User: The target is antibiotic biosynthesis monooxygenase from Mycobacterium: MPVTVILELKIKPDSVSAARDVMGRALQDTRAFDGNLRTDVLVDDADDGHWLIYEIWESVEHDEAYRKFRAGEGRLTELPPLLAAPPVKTRYTTTDI

The starting binder is a nanobody: EVQLVESGGGLVQPGGSLRLSCAASGFAFSVFTMSWVRQAPGKGLEWVSYIRASGTTTNYADSVKGRFTISRDNSKNTLYLQMNSLRAEDTASYYCARFVGDIRYLNVWGQGTLVTVSS

A model of the two together, with the target as the first chain:
Amino acid sequence: MPVTVILELKIKPDSVSAARDVMGRALQDTRAFDGNLRTDVLVDDADDGHWLIYEIWESVEHDEAYRKFRAGEGRLTELPPLLAAPPVKTRYTTTDI
Amino acid sequence: EVQLVESGGGLVQPGGSLRLSCAASGFAFSVFTMSWVRQAPGKGLEWVSYIRASGTTTNYADSVKGRFTISRDNSKNTLYLQMNSLRAEDTASYYCARFVGDIRYLNVWGQGTLVTVSS
């Protein structure tokens, strides 16, 4: 059963350009990772350093496998220094309402 | 450096068989869905088949279903395509690629191997 993950990022004001480069490279692996159905970067119209990474995964297990990859072999060492705050990750289930 | 290198293409008669191989390096091959795509002369890219990371789930374009078999060996970082009952319309360059649901983001693929099906 597909799940949606939203990752909220707060980028340092002077790091938005660098963050675009880092995220562009990182998302190549994300979009090709087993079970990724969709990944979009949404930028707040009022604040170009406020992003949501909108991800759809085929299952909870696929999301968890991806997070394990990012905790180890796929670790993103270039991103944390560009952030003004820790990322906030929330997982959702789509309903039919 | 991320690399995909295809081999096994060549000239074959209609009804013949070929086995394509793809050697992967520079990335964690075993966690990605892998695919074959092809491009016939003067045509756009056509999806052929994909295989999930575990190797147990496969999918095929209708035009090749029943004739082609995709497989992978994660211990050797290798993707395969067994092509049987080849037809003239299968003539194309065949590319190994990481699968993405939105082809606009396809950016990891090989140089291709040419398959020509001709009397």

Where do they meet?

Model: The nanobody's three CDR loops gather around a helical stretch of the target, including Gln28, Asp29, Arg31 and Ala32, and the loop carrying Phe33 and Asp34. The target's Glu58, His62 and Phe69 also take part. Numbering runs sequentially along each chain, without an antibody scheme. Every structure and outcome here is a computer prediction, with no binding measurements behind it.

User: What does R98E do in the first round?

Model: Predicted affinity is far lower. In CDR3, Arg98 forms a salt bridge with the target's Asp29, hydrogen bonds to the Gln28 backbone and rests against Ala32. With glutamate, no reliable binding arrangement emerges, plausibly because a negative charge now faces Asp29. The starting design remains the current lead.

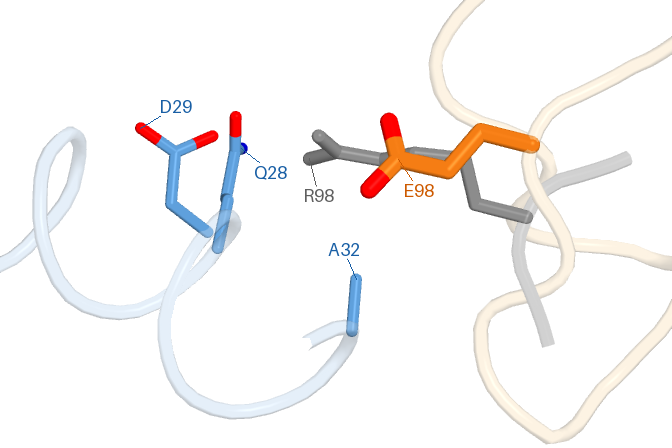
R98E beside target Gln28, Asp29 and Ala32, with the old side chain gray, the new one orange and target residues blue. Here and below, any dashes link polar atoms that lie close in one sampled model; a bond that most other predictions lack is treated as absent in the text.

User: And F99R, next door?

Model: It is computed to be strongly unfavorable. Phe99 only grazes the target's Arg31 and Ala32, yet arginine leaves the nanobody without a dependable placement. Such light contacts hardly explain that, though the ring may support the shape of CDR3.

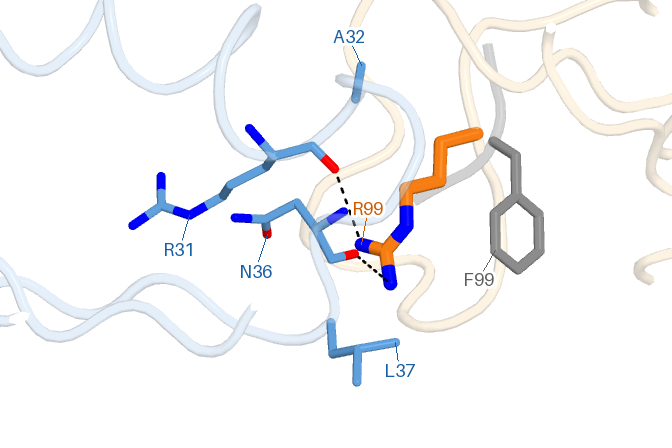
F99R with target Arg31, Ala32, Asn36 and Leu37.

User: How does N107D fare?

Model: Predicted affinity is about the same. Asn107 in CDR3 lies against the target's Gln28, while aspartate only brushes it, suggesting that this contact matters little. The current lead stays.

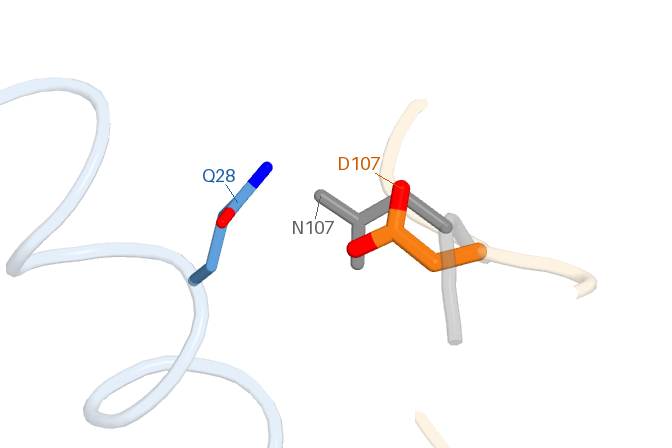
N107D near target Gln28.

User: What about F32I in CDR1?

Model: Predicted affinity is lower. The binder's Phe32 spans the target's Asp29, Ala32 and Phe33, whereas the smaller isoleucine keeps only Ala32. Elsewhere, Arg98 loses its hydrogen bond to target Gln28, and Asn107 loses its packing there. Like charges also approach: binder Asp102 nears target Asp40, and binder Arg104 nears target Arg38. The broad ring probably helps seat the whole interface.

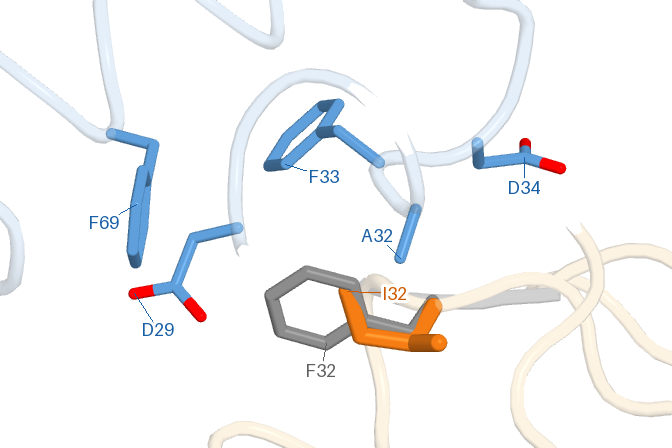
F32I among target Asp29, Ala32, Phe33, Asp34 and Phe69.

User: What happens with A53N?

Model: The change is computed to be unfavorable. Ala53 in CDR2 nestles against the target's Asp34 and hydrogen bonds to it through the backbone. Asparagine keeps the packing but loses the bond, perhaps because this spot has little room for a larger side chain.

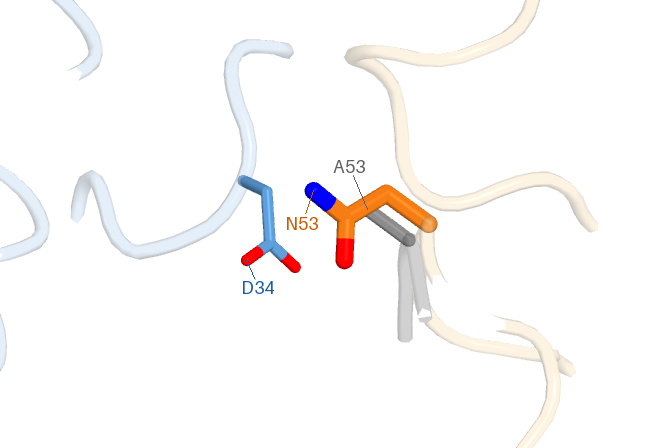
A53N beside target Asp34.

User: And T33A?

Model: Predicted affinity is lower. Thr33 in CDR1 hydrogen bonds to the target's Asp34, while alanine scarcely reaches Asp34 or Ala32. The binder's Val100 also loses its packing against target Arg31. The loss could reflect the missing hydroxyl, the missing bulk or both.

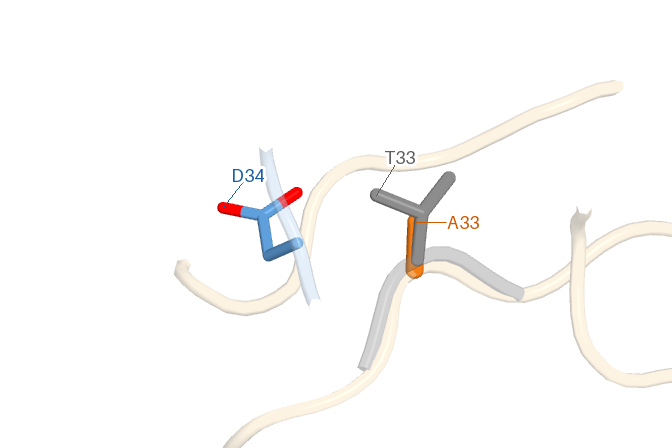
T33A beside target Asp34.

User: What does T33V do at the same position?

Model: It is computed to be favorable, and this design becomes the current lead. Valine gives up threonine's hydrogen bond to the target's Asp34, but packs against that residue and makes a backbone-to-backbone hydrogen bond with target Ala32. Since valine has nearly threonine's shape, alanine probably lacked bulk, and the hydroxyl appears dispensable.

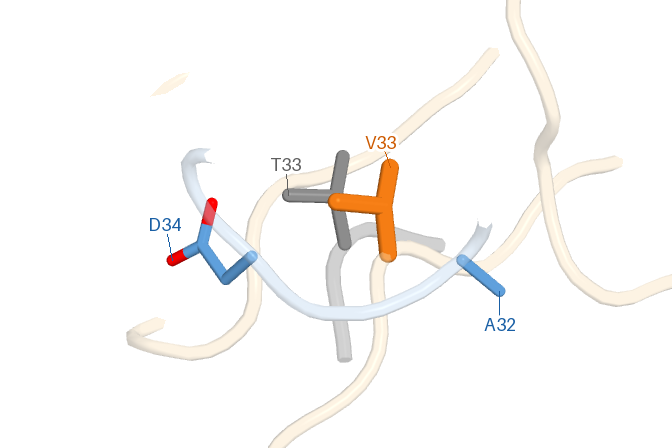
T33V with target Ala32 and Asp34.

User: With Val33 in place, how does F27R fare?

Model: Predicted affinity is higher, so Arg27 joins Val33 in the current lead. Phe27 in CDR1 has no lasting contact with the target. Arginine just reaches the target's Glu73, and the binder's neighboring Ala28 now packs against target Phe69. Charge attraction or a small loop shift could account for the gain, although no salt bridge appears.

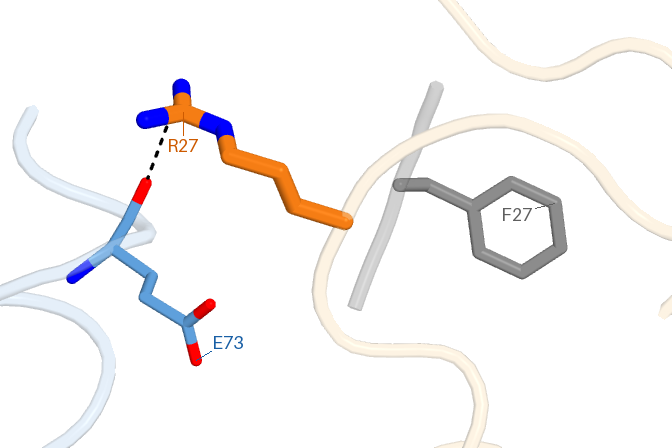
F27R near target Glu73.

User: What comes of V100A?

Model: This round is computed to be strongly unfavorable. Val100 in CDR3 sits against the target's Arg31 and Ala32, while alanine keeps only a glancing touch with Arg31. Valine's two methyl groups seem to supply important nonpolar packing against the helix.

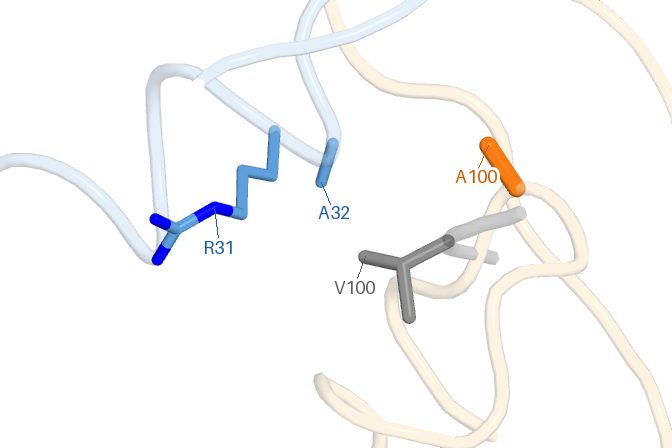
V100A with target Arg31 and Ala32.

User: And S30N?

Model: Predicted affinity is essentially unchanged. Neither serine nor asparagine at this CDR1 position holds a contact with the target, which fits a neutral swap between small polar residues. The current lead keeps serine.

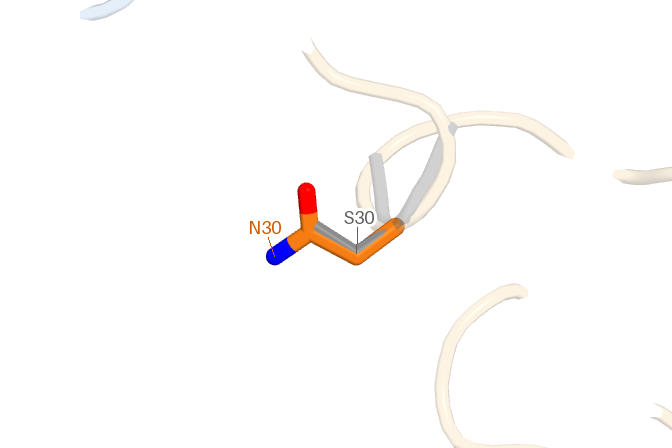
S30N, with no target residue close enough to be drawn.

User: What about Y105Q?

Model: Predicted affinity is lower. Tyr105 in CDR3 leans on the target's Arg31, which glutamine hardly meets. An aromatic ring offers arginine a broad, flat surface that a flexible amide probably cannot replace.

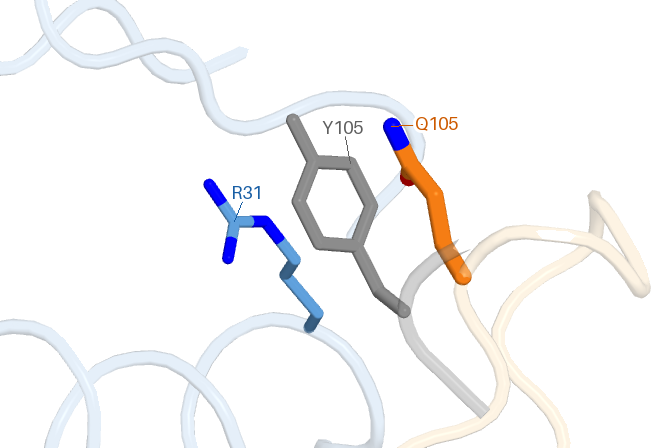
Y105Q beside target Arg31.

User: How does R98T turn out?

Model: Threonine is computed to be highly unfavorable. It preserves Arg98's contact with the target's Ala32 but loses the salt bridge to Asp29, and new packing between binder Arg27 and target Glu73 does not compensate. With both an acidic and a neutral replacement faring badly, the long, positive side chain appears central.

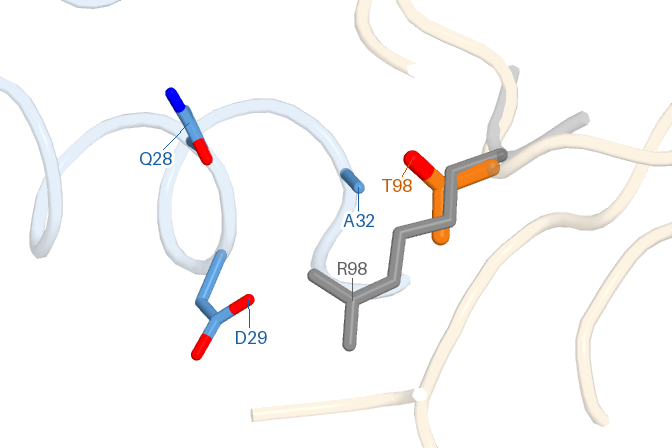
R98T with target Gln28, Asp29 and Ala32.

User: What does V31I do?

Model: Predicted affinity is much lower. Like Val31, isoleucine in CDR1 packs against the target's Phe33 and Phe69 and shares a backbone hydrogen bond with Asp34. Elsewhere, binder Arg27 and Ala28 gain contacts with target Glu73, and Arg98 hydrogen bonds to the target's Gln28 backbone, but Ala53 loses its backbone bond to Asp34. The extra carbon may shift the nanobody, though these contacts do not clearly explain so large a drop.

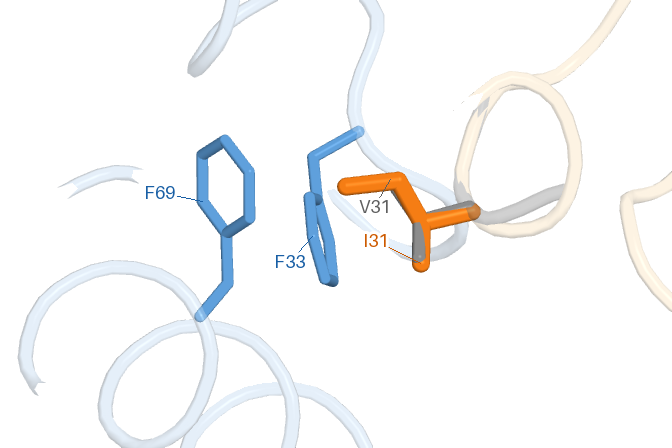
V31I against target Phe33 and Phe69.

User: And V108I?

Model: The change is computed to be roughly neutral and is not kept. Val108, at the end of CDR3, skims the target's Gln28, and isoleucine makes no persistent contact. Little seems to depend on that touch.

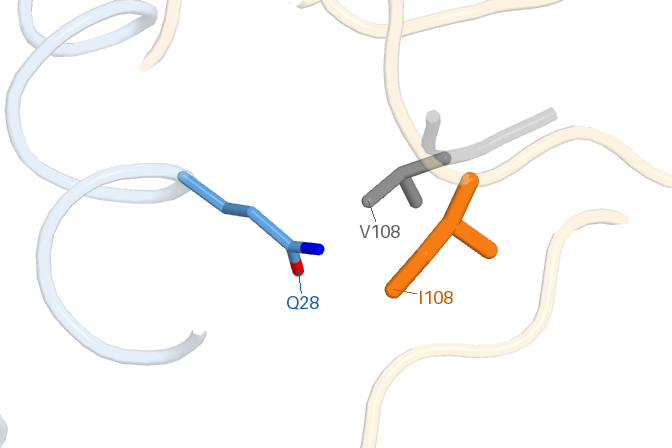
V108I near target Gln28.

User: What about V33I?

Model: Against the current lead, predicted affinity is lower. Isoleucine retains valine's backbone hydrogen bond with the target's Ala32 and its packing on Asp34, so the contacts offer no explanation. Alongside the alanine and threonine results, this suggests a snug space suited to a nonpolar group of valine's size.

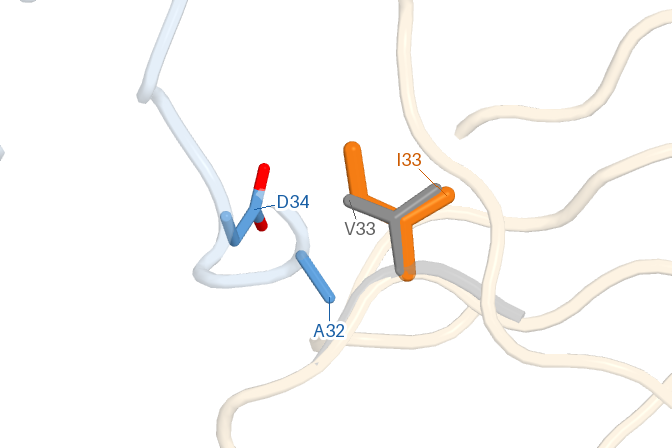
V33I with target Ala32 and Asp34.

User: How does A53K fare?

Model: Lysine is computed to be strongly unfavorable. It keeps both alanine's backbone hydrogen bond and its packing with the target's Asp34, so no lost contact accounts for the result. As with asparagine, added size is a plausible cause, even with a charge that complements Asp34.

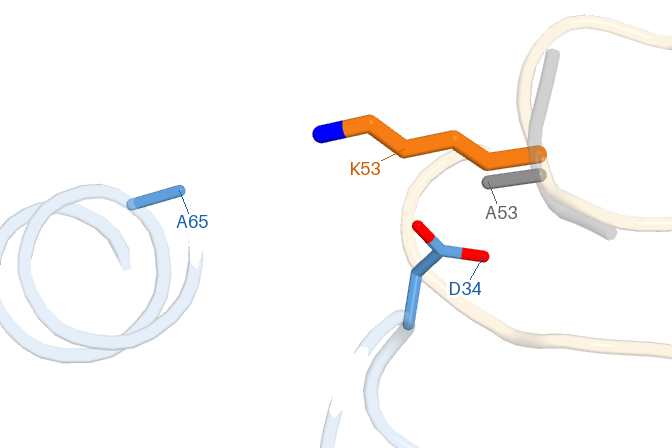
A53K with target Asp34 and Ala65.

User: Which design comes out best overall?

Model: The one carrying T33V and F27R, whose predicted affinity is far higher than that of the start and whose interface is modelled with confidence: EVQLVESGGGLVQPGGSLRLSCAASGRAFSVFVMSWVRQAPGKGLEWVSYIRASGTTTNYADSVKGRFTISRDNSKNTLYLQMNSLRAEDTASYYCARFVGDIRYLNVWGQGTLVTVSS

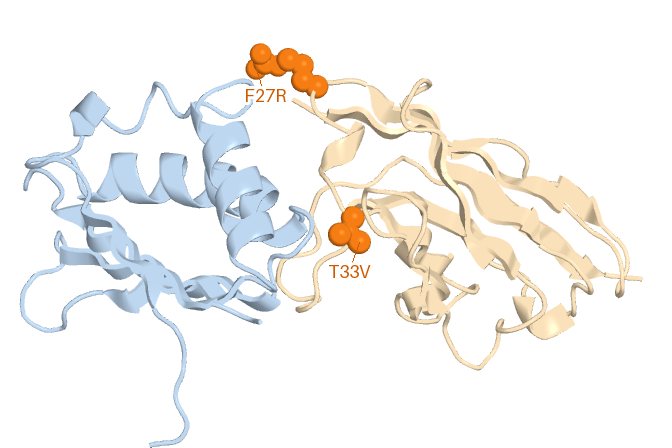
The whole final complex, with the target pale blue, the binder pale orange and side chains that differ from the start as orange spheres.

User: So what does this target want from a binder?

Model: Along the target's helix, the predictions favor a long positive side chain at binder position 98 to pair with Asp29, valine at 100 against Arg31 and Ala32, and an aromatic ring at 105 on Arg31. They also favor phenylalanine at binder position 32, which in the final design spans target Asp29, Ala32, Phe33 and Phe69.

Around the target's Asp34, they favor compact residues: valine at binder positions 31 and 33, and alanine at 53. The binder's Arg52 forms salt bridges with target Asp34 and Glu58 and a hydrogen bond with His62, but no change tests its importance. At the edge, arginine is preferred to phenylalanine at binder position 27, while 30, 107 and 108 tolerate the similar residues tried.

The predictions argue against removing the positive charge at 98, putting arginine at 99, shrinking 32, 33 or 100, and enlarging 31, 33 or 53, even when a larger residue keeps the same contacts.